Side-chain swaps in a minibinder for a Neobacillus DinB family protein

The target, a DinB family protein from Neobacillus: MVHLDAMKEKLAETRFILLKEISSFTDEDLNRAPYQNTWSVGQIGIHLYLSELFFTKSIMYGLTKSTDQEYLPKQKPLQLLTDRSFKVKAPDLLLPGTGPFPKKQIIQMLEESRTKLLDVLNTIDDELVLTIKAAKHPFLGSLPLNQWVETVYLHEKRHLDQIREIKAVIL

The starting binder, 68 residues long: MEDFFDSFSELDVAEAMYEMAVETFESFMESLEEQGSPSEEQLELAEEMIENLADFEEDIQELKEEQQ

A model of the two together, with the target as the first chain:
Amino acid sequence: MVHLDAMKEKLAETRFILLKEISSFTDEDLNRAPYQNTWSVGQIGIHLYLSELFFTKSIMYGLTKSTDQEYLPKQKPLQLLTDRSFKVKAPDLLLPGTGPFPKKQIIQMLEESRTKLLDVLNTIDDELVLTIKAAKHPFLGSLPLNQWVETVYLHEKRHLDQIREIKAVIL
Amino acid sequence: MEDFFDSFSELDVAEAMYEMAVETFESFMESLEEQGSPSEEQLELAEEMIENLADFEEDIQELKEEQQ
């Protein structure tokens, strides 16, 4: 059974840790790339903002689609999202700018994108809709909307690990 | 930043998804070449990715026609 409240808790847990990590940087360190041609923590923050808006749009469009009762979407194994055997490149729409980005701006943007996501999720009266409706995923195909919500905090967790690696290099 | 969200059309989403799908498929196929002996599950996934690419292409074409 899908539990929307449990997914919101996972979103909140990951976001709390992310904001704590971002807050631990000075504005200067936030905008330092650890290596040439890599993102700073600030750029990762902007990417997370854009990505959350993108995921939110995908979920919104999925909620508006008709349900084909004969062909319900299948829950997918999500381990491909964590598989390090191939590279996944962010599309142009999700690339951050060059910065520098003030820390307060990044935190405000992340609060804005989270609010938009929660506004969409809060429109759902019957949480079973999340297992019945789907949106197309780049390589998983027709992905049920509950798993789209799961990709939000899995994606954020992956970048949180990246932020922690940057912190270890810069400190 | 509300402007970005409001201007983020269904066509924009579909094109971004397609871009990711192509890059992911190419990366996956490279990893299979390096492995040299793909599993049955991996071959089935590759077939699903190809079908997914075709589906995105159809969706993008339909969305472009709606913008006329």

The site on the target combines a helical face, including Leu53, Phe54, Lys57 and Tyr61, with the stretches from Phe86 to Leu94 and from Lys136 to Gly141. The binder meets it with an N-terminal loop and two helices. All structures and outcomes here are a model's predictions, plausible but unverified by experiment. Each design makes one swap in the incumbent, the best binder so far.

Binder Phe5, in the loop, rests against the target's Leu53, Thr56, Lys57, Met60 and Lys116. For someone deciding whether to order p.Phe5Ile, does it bind better or worse than the starting design? Worse; predicted binding drops. Isoleucine keeps Leu53 and Lys57, including a backbone hydrogen bond to the lysine, but loses the rest. With the loop in this position, the smaller side chain probably cannot span the patch.

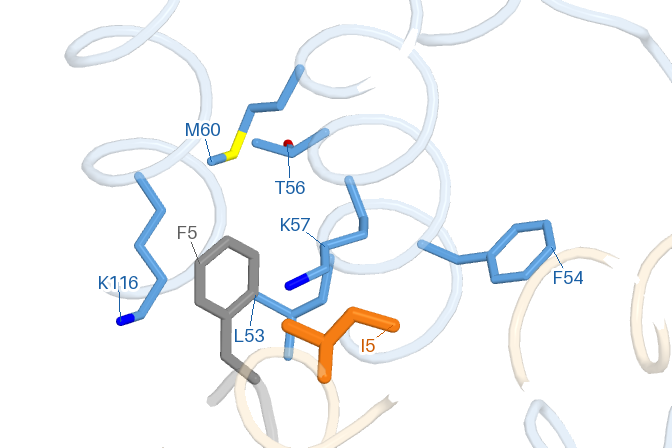
The p.Phe5Ile swap near target Leu53, Thr56, Lys57, Met60 and Lys116, with the old side chain gray, the new one orange and target residues blue. Only one of the repeated predictions is pictured each time, with dashes for its possible hydrogen bonds; the description keeps to bonds found in a majority of the models.

Met1, at the loop's tip, touches target Tyr49 and Met109. Does p.Met1Ser strengthen binding? No, predicted binding stays about the same. Serine gives up that packing and makes a backbone hydrogen bond to Tyr49. Either the trade is even or the chain end contributes little.

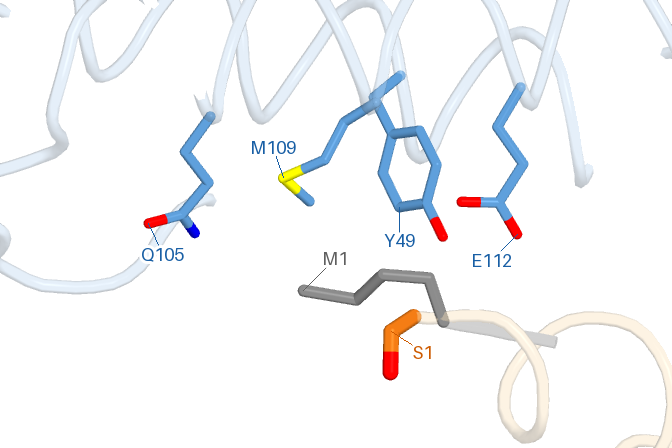
The p.Met1Ser swap near target Tyr49 and Met109.

The incumbent still has Phe5 on the patch running from target Leu53 to Lys116. Is p.Phe5Trp a stronger binder or a weaker one? Neither; it is modelled as equivalent. Tryptophan keeps the same partners, so the larger ring seems to fit without finding anything new.

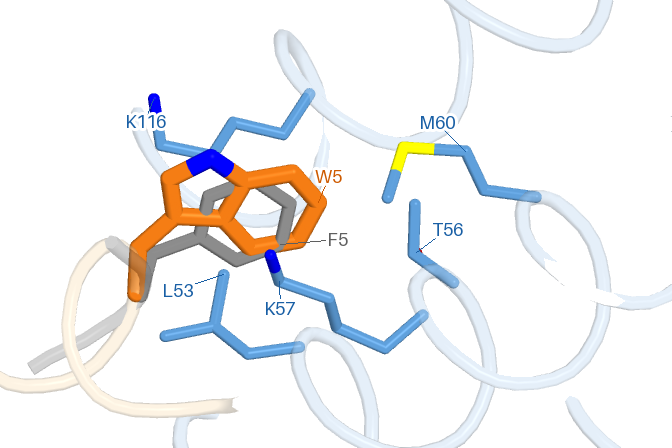
The p.Phe5Trp swap near target Leu53, Thr56, Lys57, Met60 and Lys116.

Phe56, in the second helix, lies against target Lys136, His137 and Pro138. How would binding shift with p.Phe56Leu? It is predicted to hold steady. Leucine reaches only Lys136, which suggests that the ring's other contacts are worth little.

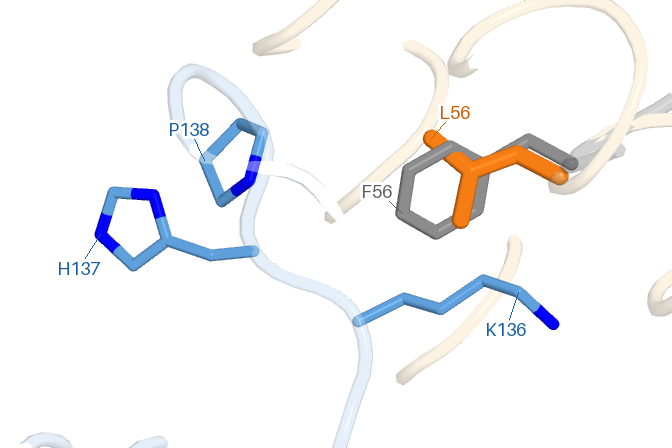
The p.Phe56Leu swap near target Lys136, His137 and Pro138.

Its neighbor Asp55 leans on target Lys136. Plainly, does p.Asp55Asn help or harm binding? Neither, really, in the prediction. Asparagine touches the same lysine. The aspartate has no salt bridge in this structure, which may be why its charge is not missed.

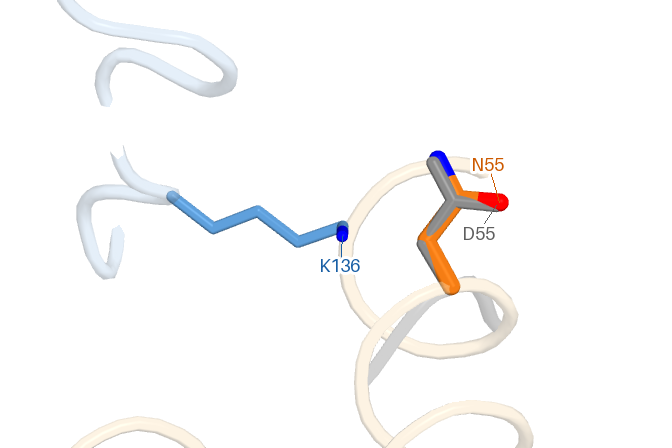
The p.Asp55Asn swap beside target Lys136.

Ala16, in the first helix, faces target Phe54, Pro91 and Leu93. If p.Ala16Val is up for ordering, should it bind better or worse than the incumbent? Better; predicted binding improves. Valine keeps Phe54 and Leu93 and trades Pro91 for Leu94, while binder Glu19 gains a hydrogen bond to the backbone of target Asp92. The added methyl groups probably fill spare hydrophobic space. This design becomes the incumbent.

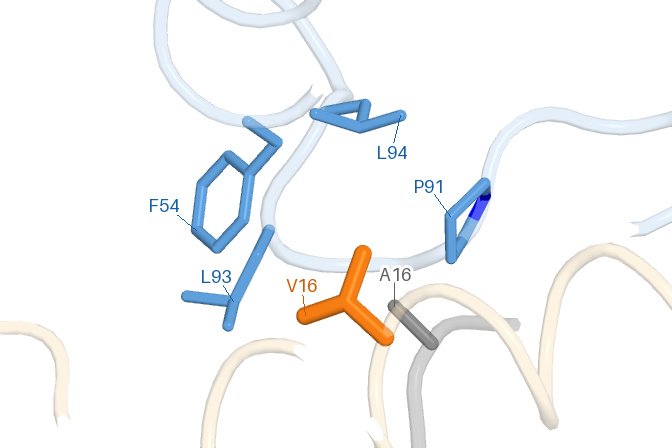
The p.Ala16Val swap among target Phe54, Pro91, Leu93 and Leu94.

Glu10, early in the first helix, lies against target Tyr61, makes a backbone hydrogen bond to it and forms a salt bridge with Lys65. Does p.Glu10Asp strengthen binding? No, predicted binding gets far weaker. Aspartate still touches Tyr61, but the hydrogen bond and salt bridge go, as does binder Phe8's backbone bond to Tyr61. The charge is unchanged, so the likely fault is a side chain one methylene too short.

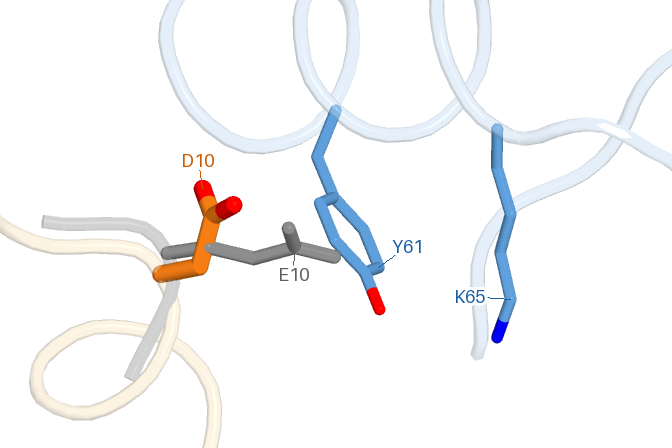
The p.Glu10Asp swap near target Tyr61 and Lys65.

Asn52, in the second helix, hydrogen bonds to the backbone of target His137 and Pro138 and touches Gly141. Which describes p.Asn52Gln, stronger or weaker? Weaker, by prediction. Glutamine keeps only Gly141, and binder Asp3 loses its salt bridge to target Lys116. The longer side chain probably carries the amide past its backbone partners.

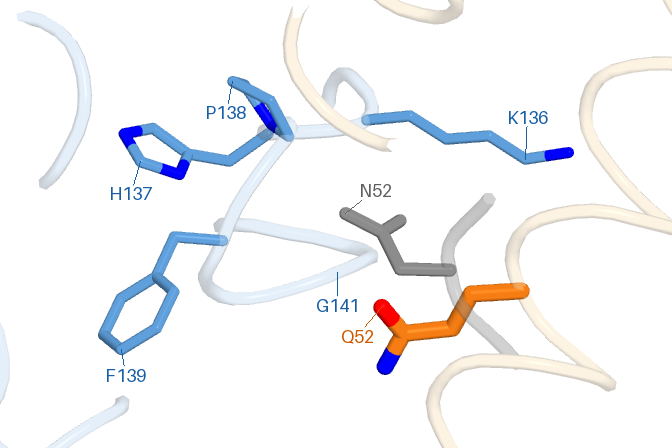
The p.Asn52Gln swap near target His137, Pro138 and Gly141.

Asp6, in the loop, only grazes target Lys57. What would p.Asp6Glu do to binding? The model expects no shift. Glutamate is just as distant a neighbor of the lysine, so the extra length appears to buy nothing.

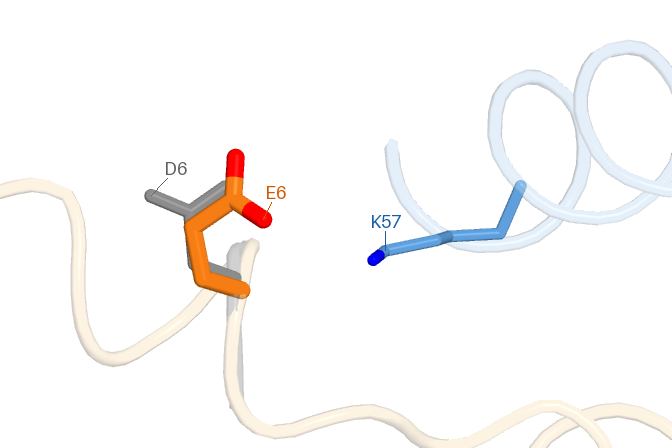
The p.Asp6Glu swap near target Lys57.

The incumbent's Val16 sits among target Phe54, Leu93 and Leu94. Does p.Val16Ile help or harm? It harms predicted binding. Isoleucine touches Phe54, Pro91 and Leu93, as alanine did, and the Glu19 bond to target Asp92 disappears. The space seems sized for valine, with one more carbon enough to nudge the helix.

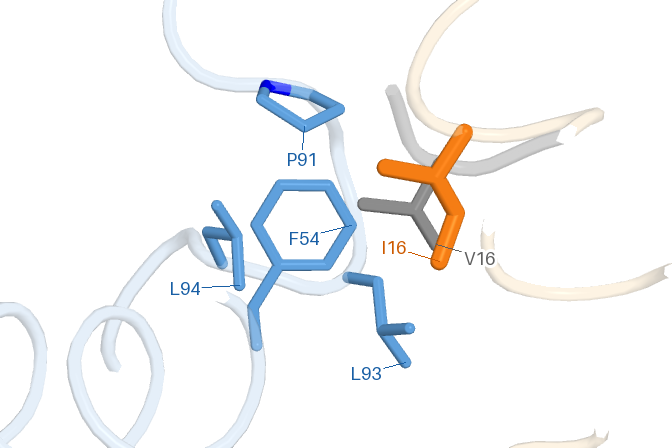
The p.Val16Ile swap among target Phe54, Pro91, Leu93 and Leu94.

Binder Glu10 still ties the first helix to target Tyr61 and Lys65. Would an order for p.Glu10Leu bring a better binder or a worse one? A far worse one, the model predicts. Leucine contacts Lys57 and Tyr61 but cannot form a salt bridge, and the backbone bonds from positions 8 and 10 to Tyr61 vanish. Together with the aspartate result, this suggests a need for both charge and reach.

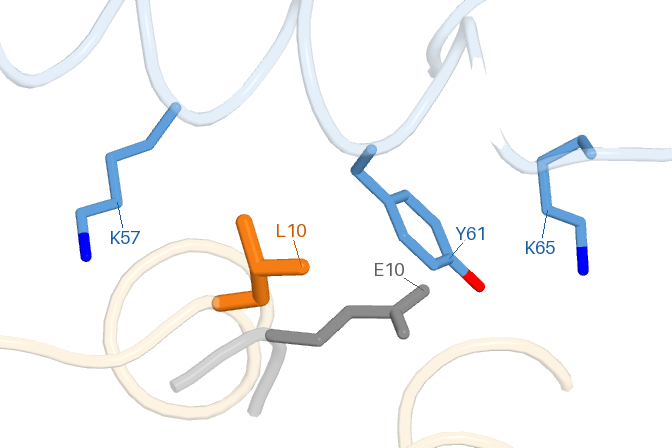
The p.Glu10Leu swap near target Lys57, Tyr61 and Lys65.

Thr24, farther along the first helix, touches target Val88 and Phe139. Does p.Thr24Ile strengthen binding? Yes, it is predicted to. Isoleucine keeps both and adds Phe86 and Pro138. It retains threonine's branching at the beta carbon while replacing the hydroxyl with hydrocarbon, which probably suits these nonpolar neighbors. The new incumbent carries Val16 and Ile24.

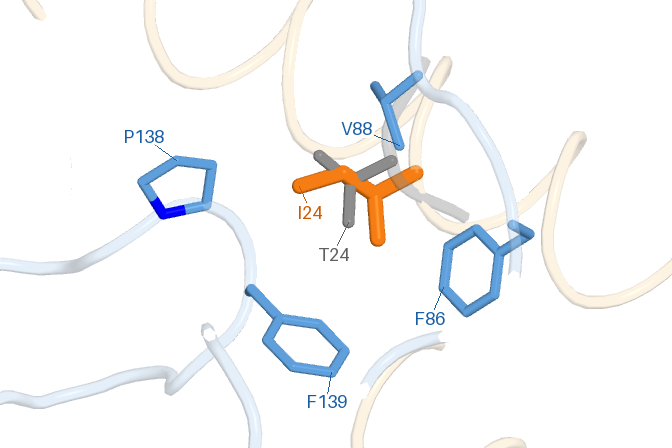
The p.Thr24Ile swap among target Phe86, Val88, Pro138 and Phe139.

Met49, in the second helix, also rests on target Phe139. Is p.Met49Gln stronger than the incumbent, or weaker? Neither; the two are computed to bind alike. Glutamine maintains the contact, so a polar side chain of similar length seems to serve at this edge of the patch.

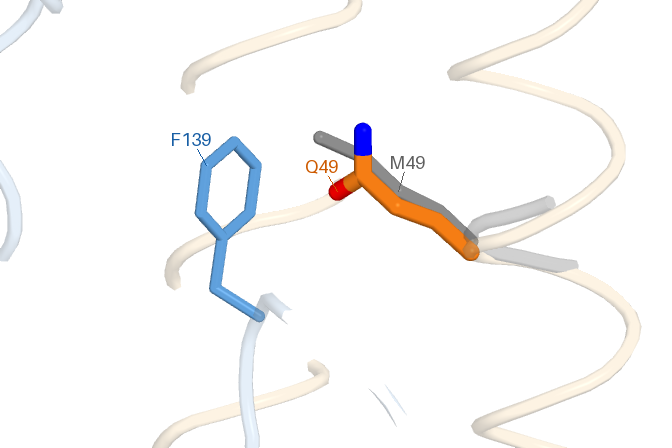
The p.Met49Gln swap beside target Phe139.

Binder Ile24 now links target Phe86, Val88, Pro138 and Phe139. How would binding change with p.Ile24Leu? It would likely weaken, according to the model. Leucine loses Phe86 and keeps the others. Since the two residues are isomers, the difference is probably one of shape, with leucine branching too far out to meet that ring.

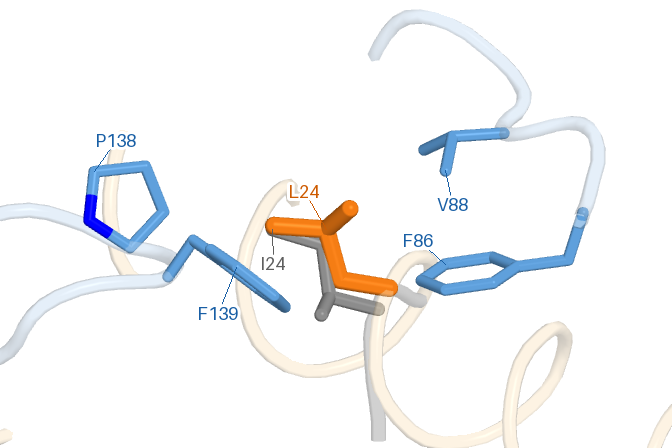
The p.Ile24Leu swap among target Phe86, Val88, Pro138 and Phe139.

Met17, in the first helix, contacts target Phe54, Phe55, Pro138 and Trp148. Put plainly, does p.Met17Ile help or harm? It helps predicted binding. Isoleucine keeps Phe54 and Pro138, leaves Phe55 and Trp148, and meets Lys136. In the binder's second helix, Asp55 gains a salt bridge to Lys136 and Phe56 reaches Gly141, while Asn52 loses its hydrogen bonds to the target backbone. A compact, stiffer side chain may seat the helices better, though these mixed changes do not settle the cause. Ile17 joins Val16 and Ile24 in the incumbent.

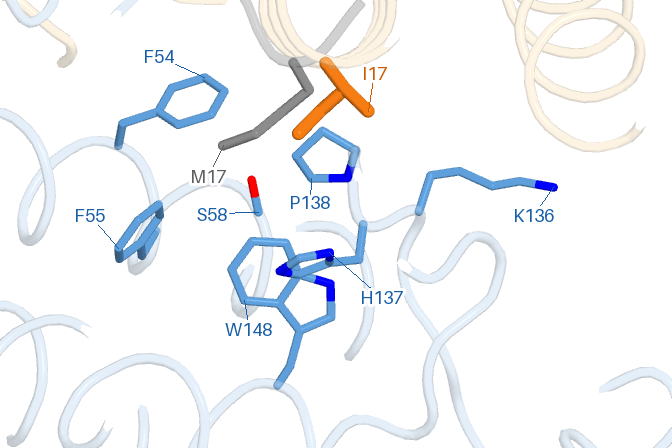
The p.Met17Ile swap near target Phe54, Phe55, Lys136, Pro138 and Trp148.

In this incumbent the loop lies differently, with Phe5 against target Leu50, Leu53, Phe54, Lys57, Leu93 and Leu94. For someone weighing an order now, is p.Phe5Ile better or worse? Neither; predicted binding is about the same. Isoleucine holds Leu50, Leu53, Phe54 and Leu93. This leucine-rich setting may accept an aliphatic side chain more readily than the earlier patch did. The incumbent keeps Phe5.

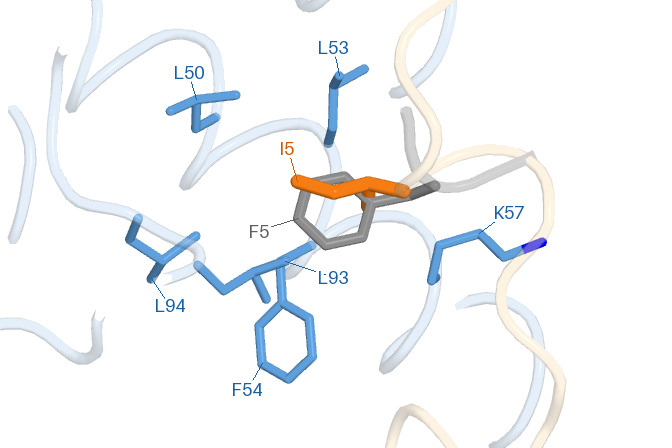
The p.Phe5Ile swap near target Leu50, Leu53, Phe54, Lys57, Leu93 and Leu94.

Phe8, also in the loop, now engages the target through a backbone hydrogen bond to Tyr61. Does p.Phe8Met strengthen binding? No, the model has it weakening. Methionine preserves that bond, but binder Glu10 loses its own backbone bond to Tyr61, Phe5 leaves target Leu50, and Val13 leaves target Phe54. The contacts at position 8 do not explain the drop; perhaps the ring helps shape the loop.

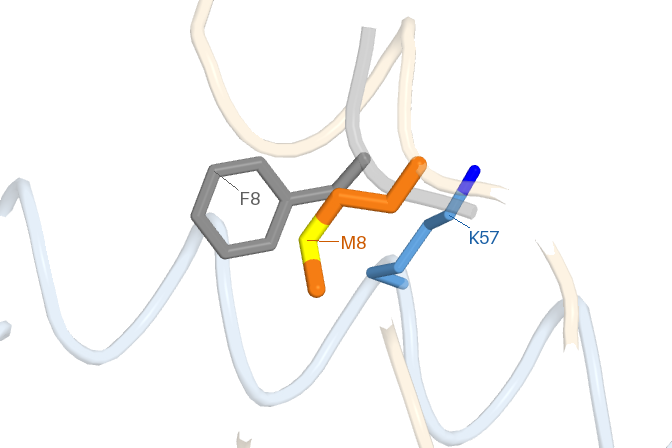
The p.Phe8Met swap near target Lys57.

Binder Glu10 now lies along both target Tyr61 and Lys65, with its backbone bond and salt bridge intact. On this incumbent, is p.Glu10Asp a stronger binder or a weaker one? A far weaker one, by prediction. Aspartate again retains only its packing against Tyr61, and Phe8 again loses its backbone bond. The gains at positions 16, 17 and 24 apparently cannot cover for the shorter reach.

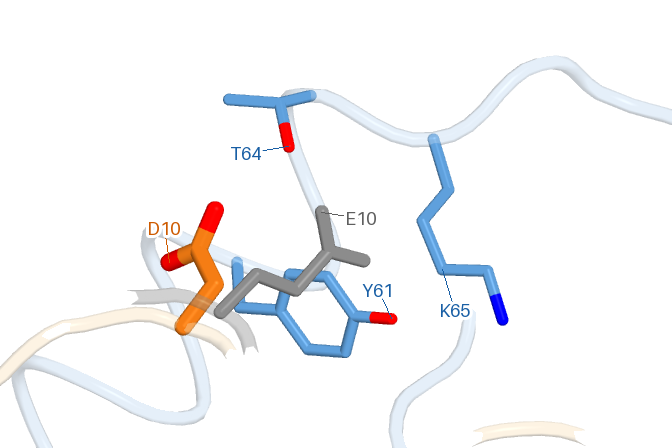
The p.Glu10Asp swap near target Tyr61, Thr64 and Lys65.

Asp59, in the second helix, just brushes target Lys136. How would binding shift with p.Asp59Glu? Probably not at all, the model suggests. Glutamate rests against Lys136 and forms a salt bridge with Lys65. That new pairing may add little because it is exposed to water, or because Glu10 already engages the same lysine.

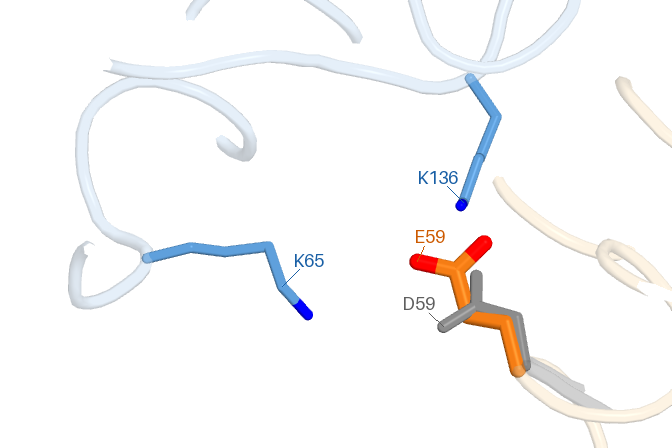
The p.Asp59Glu swap near target Lys65 and Lys136.

The best design overall is therefore p.Ala16Val + p.Met17Ile + p.Thr24Ile. It is predicted to bind far better than the start, and its interface is modelled with confidence.

Its sequence: MEDFFDSFSELDVAEVIYEMAVEIFESFMESLEEQGSPSEEQLELAEEMIENLADFEEDIQELKEEQQ

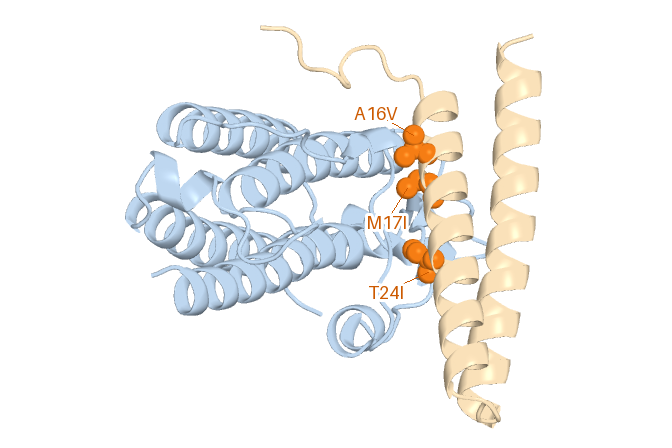
The final complex, with the target pale blue, the binder pale orange and the side chains that differ from the start as orange spheres.

For this target, the predictions favor a first helix that combines a charged anchor with closely fitted hydrophobic side chains. The anchor is binder Glu10, at target Tyr61 and Lys65, where shortening the side chain or replacing it with leucine brings the largest predicted losses. The hydrophobic positions favor beta-branched residues: valine at 16 against target Phe54 and Leu93, isoleucine at 17 against Phe54, Lys136 and Pro138, and isoleucine at 24 among Phe86, Val88, Pro138 and Phe139. Size and shape both seem to matter, so isoleucine at 16 and leucine at 24 are best avoided.

Elsewhere on the binder, the predictions favor phenylalanine over methionine at 8 and asparagine over glutamine at 52. An aromatic ring is the safer choice at 5, where isoleucine is tolerated in only one of the loop's arrangements. Positions 1, 6, 49, 55, 56 and 59 accept the swaps tried with little predicted change, and even a new salt bridge from 59 brings no evident gain.